Researcher: An exposed isoleucine sits near the end of a helix in our target, a HicB family protein from the Patescibacteria group.

The target's sequence is: MKQQFTAVYKKSGKCYLGWVEELSGVNTQGRTLDETRKNLEEALGLVLEVNRVISRKDAGVRALREPLSILIPA

The starting minibinder is: EAFVTSVELANPRLVARTREAAKAILDAIESAVRSLASSNKDVVASVERSPIRVERDEGEEEYSASITIRVQAPPDEDMRFLRELKEELQ

The two are predicted to dock like this:
Amino acid sequence: MKQQFTAVYKKSGKCYLGWVEELSGVNTQGRTLDETRKNLEEALGLVLEVNRVISRKDAGVRALREPLSILIPA
Amino acid sequence: EAFVTSVELANPRLVARTREAAKAILDAIESAVRSLASSNKDVVASVERSPIRVERDEGEEEYSASITIRVQAPPDEDMRFLRELKEELQ
Repeated sequence: MKQQFTAVYKKSGKCYLGWVEELSGVNTQGRTLDETRKNLEEALGLVLEVNRVISRKDAGVRALREPLSILIPA
Repeated sequence: EAFVTSVELANPRLVARTREAAKAILDAIESAVRSLASSNKDVVASVERSPIRVERDEGEEEYSASITIRVQAPPDEDMRFLRELKEELQ
């Protein structure tokens, strides 16, 4: 899967919050920006993998699956 | 003082050819989530499911439902939960 996501980081008190703008369900925290970035990258990858596994358990009758690549302006 | 990672795994249209198949898939996902969460008290997980709906098209029936899994845990435990869930459902 080749897709760009936008990571957002925000310092909140003594920690950093991190989330993905394009997905509302991936959020992490860390003590440093670097730790938060690593946590977010791993969480995003795993969420995408698990969602694909779940989706493929229900390979519906007469469904067409194909890769989709798009260009999103910045 | 504990940092967390929270994730949402949403499938808005899980489909199967029979009601029994749809139920079996939903039950299996929910059972896996509950089993993994119960083995680790640092993990808070929930499963939300819709009723199974049927649609008929040209004499064929398709059963569908939505399922949403929410998980919150310390970062290492959250990632471990997700890896184990992936393995169990594969």

How do they meet?

Modeller: That residue, the target's Ile54, shares a greasy helix face with Leu46, Val47 and Val50, covered by the binder's first strand and second helix. The same binder strand pairs with the target's backbone at Gly25, Asn27 and Gln29. All structures and binding changes here come from computation, not measurement.

Researcher: What happens to affinity when V4Q+M79L goes into the binder?

Modeller: Predicted affinity rises. Gln4 keeps valine's backbone hydrogen bonds to the target's Gln29. On the binder's second helix, Leu79 still meets the target's Glu42 and Leu46 but trades Asn39 for Ala43. A branched, less flexible side chain may suit that patch, though neither swap is tested alone. Both carry forward into the running best.

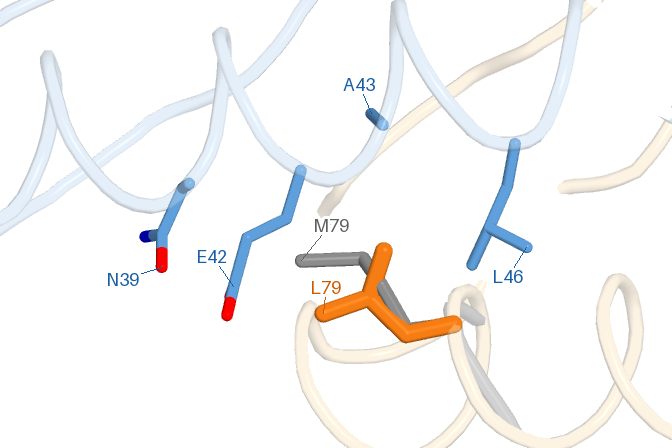
M79L beside the target's Asn39, Glu42, Ala43 and Leu46, with the old side chain gray, the new one orange and target residues blue. These views use one predicted model apiece and draw its polar contacts as dashes; the description keeps to bonds found in a majority of the models.

Researcher: Verdict on V15K+L85Y?

Modeller: Highly detrimental in the prediction, with no reliable binding arrangement. The binder's Val15 only grazes the target around Asp58, while Leu85 rests on the target's Val50. Tyrosine may be too bulky there, but the lysine could also be responsible.

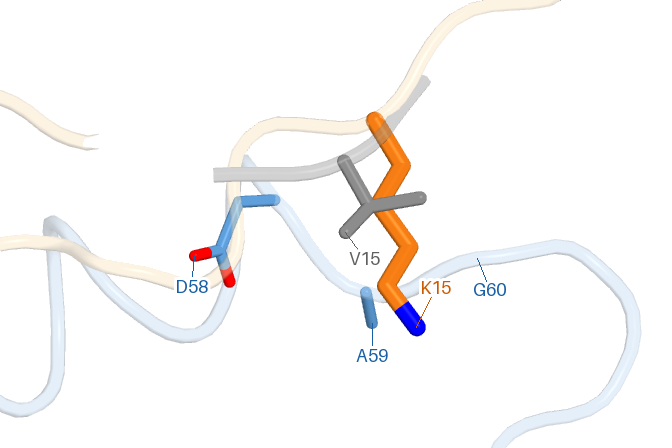
V15K overlaid near the target's Asp58, Ala59 and Gly60.

Researcher: How's binding affected by A2P+L9V+S66G?

Modeller: It isn't, really, as modelled. Binder positions 2 and 66 make no lasting target contact. On the first strand, Val9 keeps leucine's contacts with the target's Val47 and Val50 and adds Asn51, so a smaller hydrophobic residue seems to fit. The running best stays unchanged.

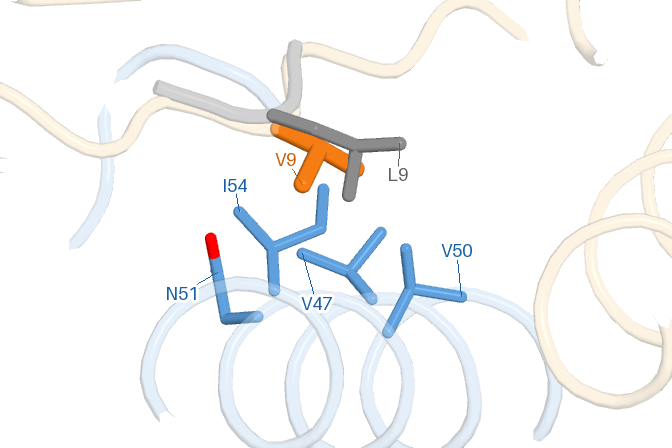
L9V with the target's Val47, Val50, Asn51 and Ile54.

Researcher: What does I29W+E60Y do to affinity?

Modeller: Computed affinity falls. From the binder's first helix, Trp29 presses on the target's Ile54, which isoleucine only brushes; position 60 has no stable contact either way. Despite new hydrogen bonds nearby, the binder loses its hold on the target's Val61 and Lys57, and its Leu85 leaves Val50. The large ring may push neighbours away.

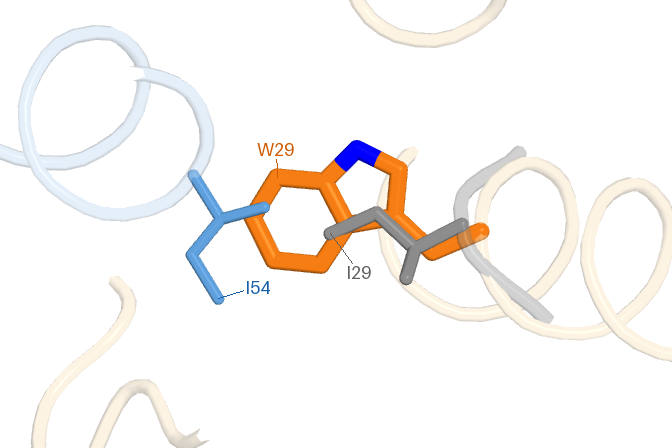
I29W beside the target's Ile54.

Researcher: Your verdict on N11Y+L82M?

Modeller: Strongly detrimental, the model predicts, and the binder docks differently. Its Asn11 lies against the target's Ile54; Tyr11 also reaches Val50 and hydrogen-bonds to Asn51 and the Val47 backbone. Binder position 82 moves off the target's Val50 toward Asn39, Glu42 and Ala43, keeping Leu46. These new contacts come with a rearranged interface, so they aren't simple additions.

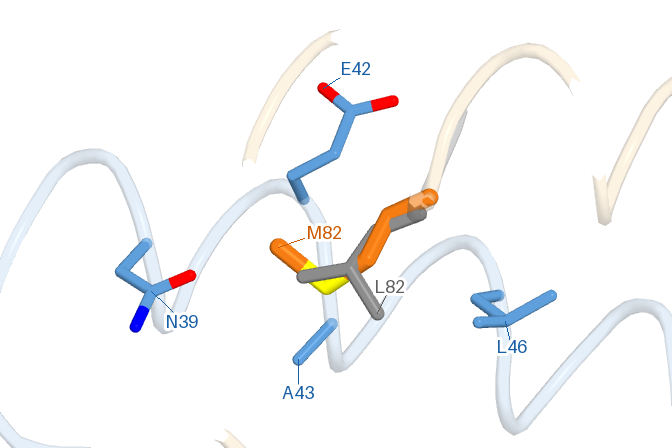
L82M overlaid near the target's Asn39, Glu42, Ala43 and Leu46.

Researcher: How does binding respond to E8N+I69K?

Modeller: Very negatively in the prediction, which finds no convincing complex. The binder's Glu8 pairs with the target's Gly25 through backbone, and its Ile69 hardly reaches the target's Ile54. Asparagine is a poor strand former, and lysine may put charge into the binder's core; either could unsettle the fold.

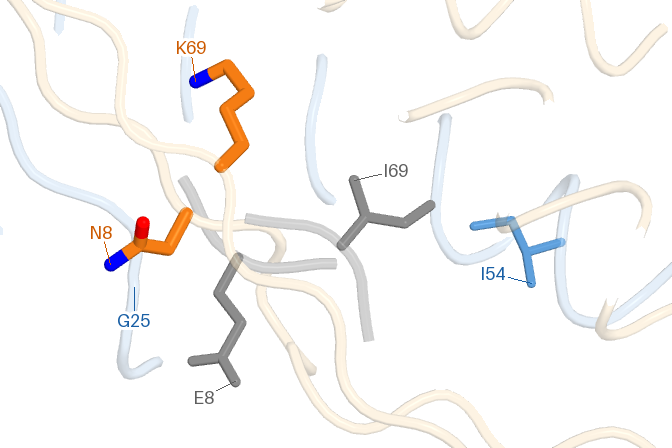
E8N+I69K with the target's Gly25 and Ile54.

Researcher: What happens to affinity with F3R+R83A?

Modeller: Predicted affinity falls sharply. The binder's Phe3 covers the target's Cys15, Gln29, Gly30 and Arg31. Arg3 keeps only the last two and brings positive charge near Arg31, which probably repels it. The binder also loses a hydrogen bond to the target's Gln29, and Ala83 is too short to retain much contact with the target's Leu46.

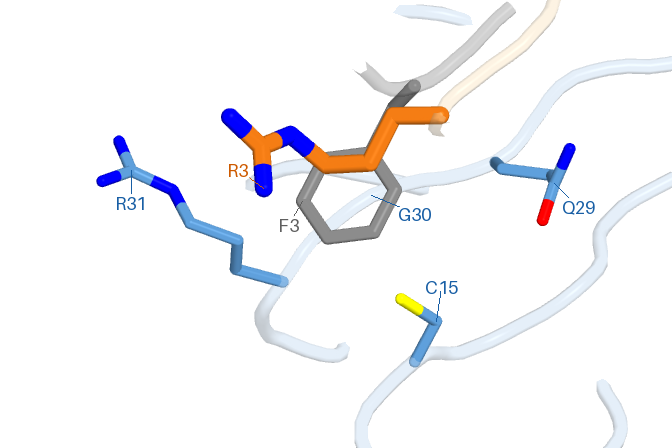
F3R with the target's Cys15, Gln29, Gly30 and Arg31.

Researcher: And the verdict on L9V+R17S+Q90E?

Modeller: Predicted to be very detrimental. The binder's Val9 makes the same contacts as in the earlier, neutral round, which points toward the other swaps. Ser17, in a binder loop, largely gives up arginine's packing on the target's Val61. Glu90 still touches the target's Val53 but adds a charge beside that nonpolar side chain.

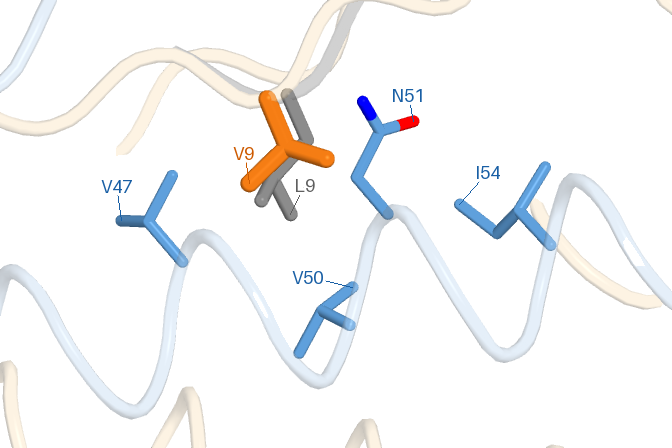
L9V among the target's Val47, Val50, Asn51 and Ile54.

Researcher: How's binding affected by N11Y+E60D+L89V?

Modeller: Very negatively, as computed; no dependable pose emerges. The binder's Asn11 and Leu89 both lie against the target's Ile54, so enlarging one and shortening the other may spoil that fit. Its Glu60 has no lasting contact to lose. N11Y again accompanies a large loss, though never on its own.

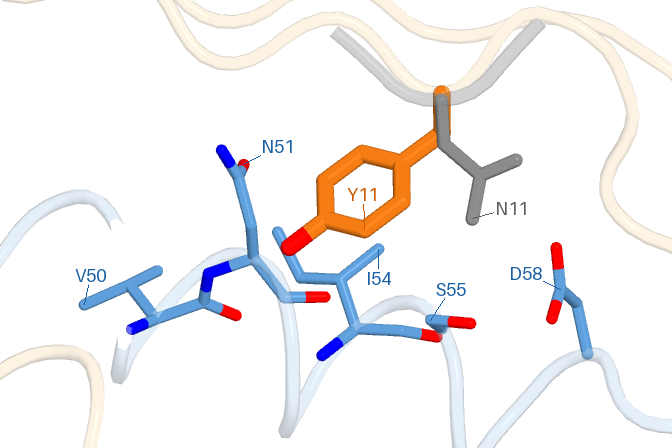
N11Y overlaid near the target's Val50, Asn51, Ile54, Ser55 and Asp58.

Researcher: Where does affinity go with F3M+L85S?

Modeller: Far down, in the prediction, and the binder's placement becomes uncertain. Methionine replaces the ring lying over the target's Cys15 and Gln29 to Arg31, while small, polar serine replaces the leucine on the target's Val50. Uncovering that greasy surface is a plausible cause, but the swaps can't be separated.

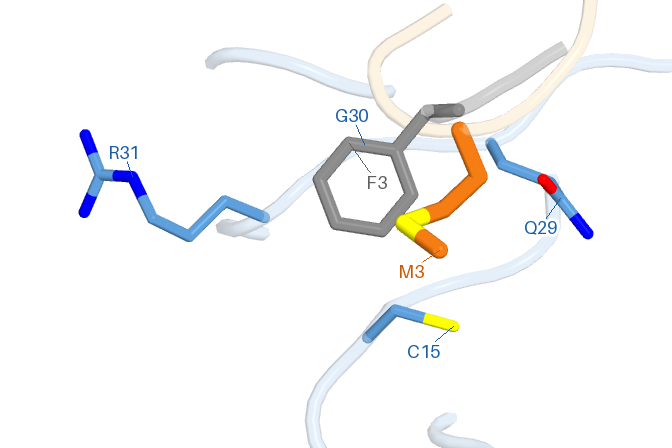
F3M overlaid near the target's Cys15, Gln29, Gly30 and Arg31.

Researcher: Verdict on V7F+E8A+Q90R?

Modeller: Detrimental, by the model's estimate. The binder's Phe7 adds the target's Val26 to valine's contact with Val47. Ala8 keeps the backbone bond to the target's Gly25 but loses the packing there, and Arg90 loosens from the target's Val53 while nearing the like-charged Lys57. Those losses may outweigh the ring and the hydrogen bonds gained elsewhere.

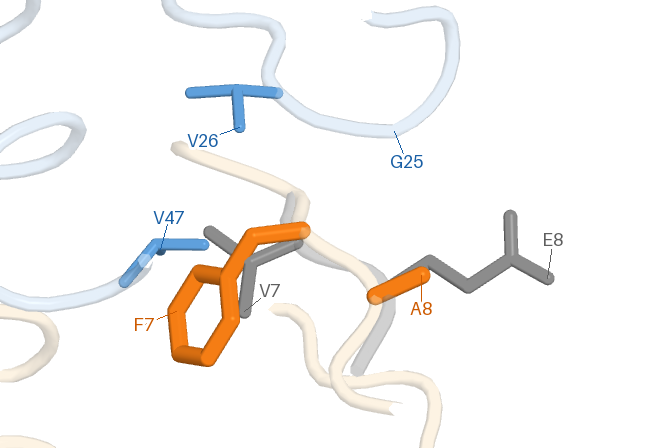
V7F+E8A with the target's Gly25, Val26 and Val47.

Researcher: What's the effect on binding of E8F+L14I+Q90L?

Modeller: Strongly negative, as modelled. The binder's Phe8 leaves the target's Gly25 for Ala43 and Val47. Binder residues 7 and 9 take over the bonds to the target's Asn27 and Gly25, while those to Thr28 and Gln29 weaken or vanish. The strand seems to slip by one residue, perhaps to bury the ring. Ile14 merely skims the target's Ile54, and Leu90 stays on its Val53.

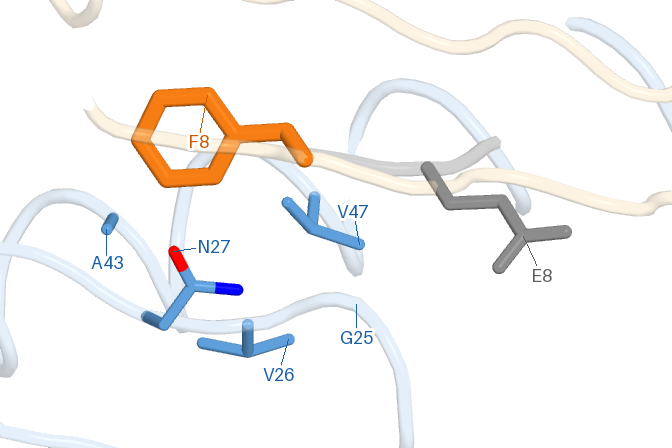
E8F with the target's Gly25, Val26, Asn27, Ala43 and Val47.

Researcher: What happens to affinity when S6A+L89K is introduced?

Modeller: Predicted affinity drops steeply, leaving no trustworthy pose. The binder's Ser6 bonds to the target's Asn27 through backbone, which alanine could also do. Lys89 is the likelier culprit, since it removes a leucine from the target's Ile54 and puts positive charge near its Lys57.

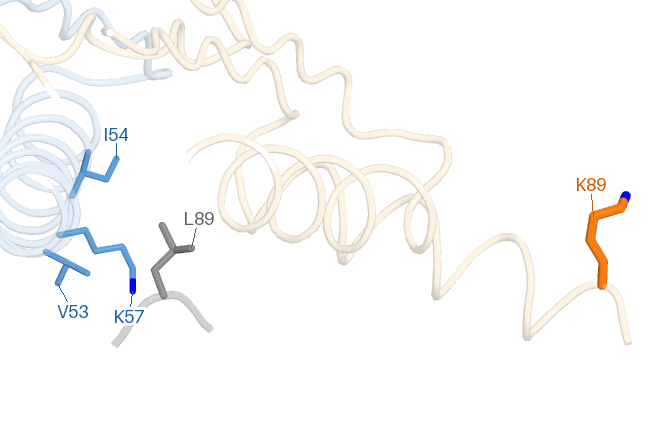
L89K overlaid near the target's Val53, Ile54 and Lys57.

Researcher: Your verdict on F3P+T5M+V54P?

Modeller: Beneficial in the prediction. The binder's Met5 gives up threonine's hydrogen bond to the target's Thr28 but still packs there and reaches Asn39 and Ala43, perhaps filling space between strand and helix. Pro3 loses the target's Cys15, keeps Gln29 to Arg31, and may stiffen its loop. Pro54 makes no stable target contact. Elsewhere, the binder's Ala10 and Asn11 gain hydrogen bonds to the target's Asn51 and Ile54, and its Arg83 forms a salt bridge with Glu42. The credit belongs to the set, and all three join the running best.

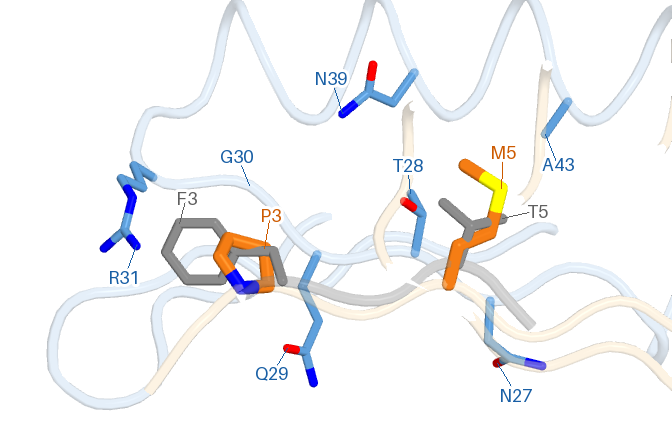
F3P+T5M with the target's Asn27 to Arg31, Asn39 and Ala43.

Researcher: How's binding affected by S6Y+V15I+L79N?

Modeller: Very negatively, the model predicts, and the binder shifts. Its Tyr6 leans on the target's Gln29 instead of pairing with Asn27, and Gln4's pairing goes too. Ile15 loses the contacts valine now makes with the target's Asp58, Ala59 and Val61. Polar Asn79 leaves the target's Ala43 and Leu46 patch for Lys38 and Asn39, consistent with that patch preferring a hydrophobic partner.

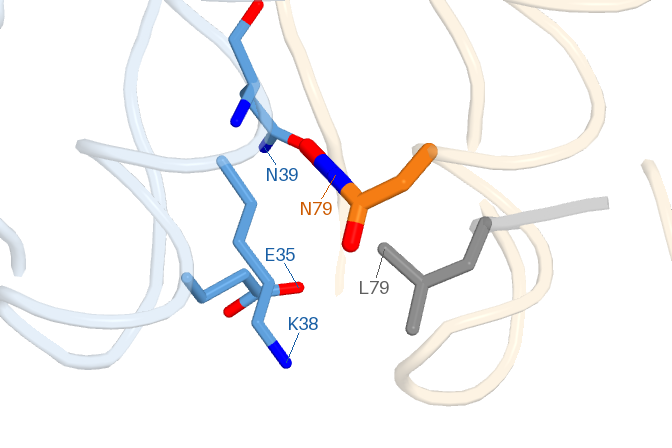
L79N overlaid near the target's Glu35, Lys38 and Asn39.

Researcher: What does A2K+I25L+L82H do to affinity?

Modeller: Computed affinity falls a long way. The binder's Lys2 loses only a faint contact, and Leu25 meets the target's Lys57 as isoleucine does. His82 moves from the target's Leu46 to Val50, and the hydrogen bonds to its Asn51 and Ile54 disappear. A polar ring probably sits poorly on this greasy face.

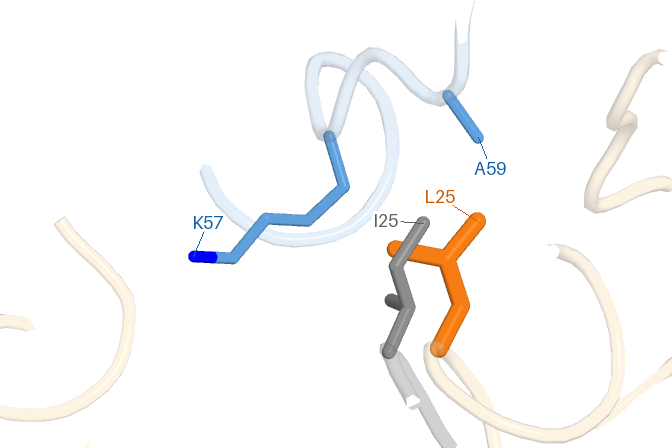
I25L with the target's Lys57 and Ala59.

Researcher: Verdict on A10D+V15A?

Modeller: Neutral, as predicted, so neither is kept. The binder's Asp10 loses the backbone bond to the target's Asn51, and Asn11 loses its bond to Ile54. Ala15 still touches the target's Val61 but drops the bonds to Asp58 and Ala59. The contacts don't explain the unchanged result, though those bonds may contribute little.

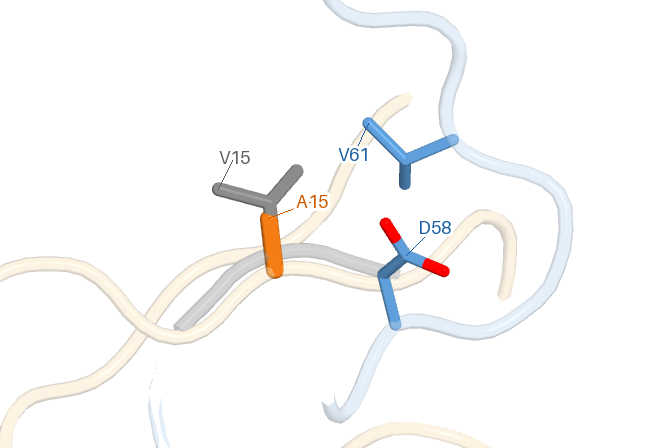
V15A with the target's Asp58 and Val61.

Researcher: How does binding respond to P3N+Q90I?

Modeller: Negatively, in the prediction. The binder's Asn3 trades proline's packing along the target's Gln29 to Arg31 for a hydrogen bond to Glu35, and one of Gln4's bonds moves from Gln29 to Thr28. Ile90 stays on the target's Val53, so the disturbed start of the strand looks the likelier cause.

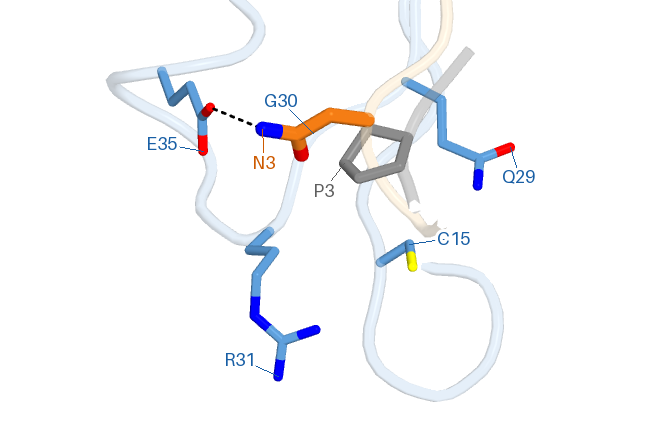
P3N with the target's Cys15, Gln29, Gly30, Arg31 and Glu35.

Researcher: Which design comes out best overall?

Modeller: The one carrying F3P+V4Q+T5M+V54P+M79L. It has a confidently modelled interface and far better predicted binding than the start.

Its sequence is: EAPQMSVELANPRLVARTREAAKAILDAIESAVRSLASSNKDVVASVERSPIRPERDEGEEEYSASITIRVQAPPDEDLRFLRELKEELQ

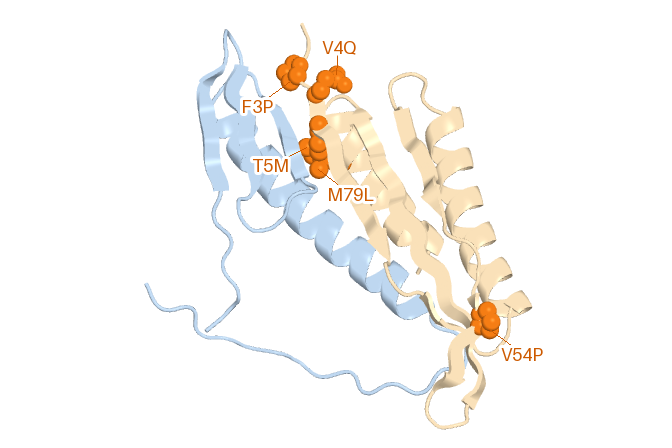
The final complex, with the target pale blue, the binder pale orange and side chains that differ from the start as orange spheres.

Researcher: So what does this target want from a binder?

Modeller: The predictions favor a strand held in register, with binder positions 4, 6 and 8 pairing to the target's Gln29, Asn27 and Gly25. Beside it, they favor proline at 3, methionine at 5 reaching the target's Ala43, and modest aliphatic side chains at 7 and 9 over its Val47.

On the binder's second helix, they favor leucines at 79, 82, 85 and 89, covering the target's hydrophobic stripe from Ala43 to Ile54. Arg83 and Lys86 flank them, forming salt bridges with the target's Glu42 and Glu49. The binder's Asn11, Arg17 and Gln90 are worth keeping at the edges.

They disfavor polar replacements for those leucines, added positive charge near the target's Arg31 or Lys57, and aromatic rings at binder positions 6, 8, 11, 29 or 85. Since every round combines swaps, each single-position preference remains an inference.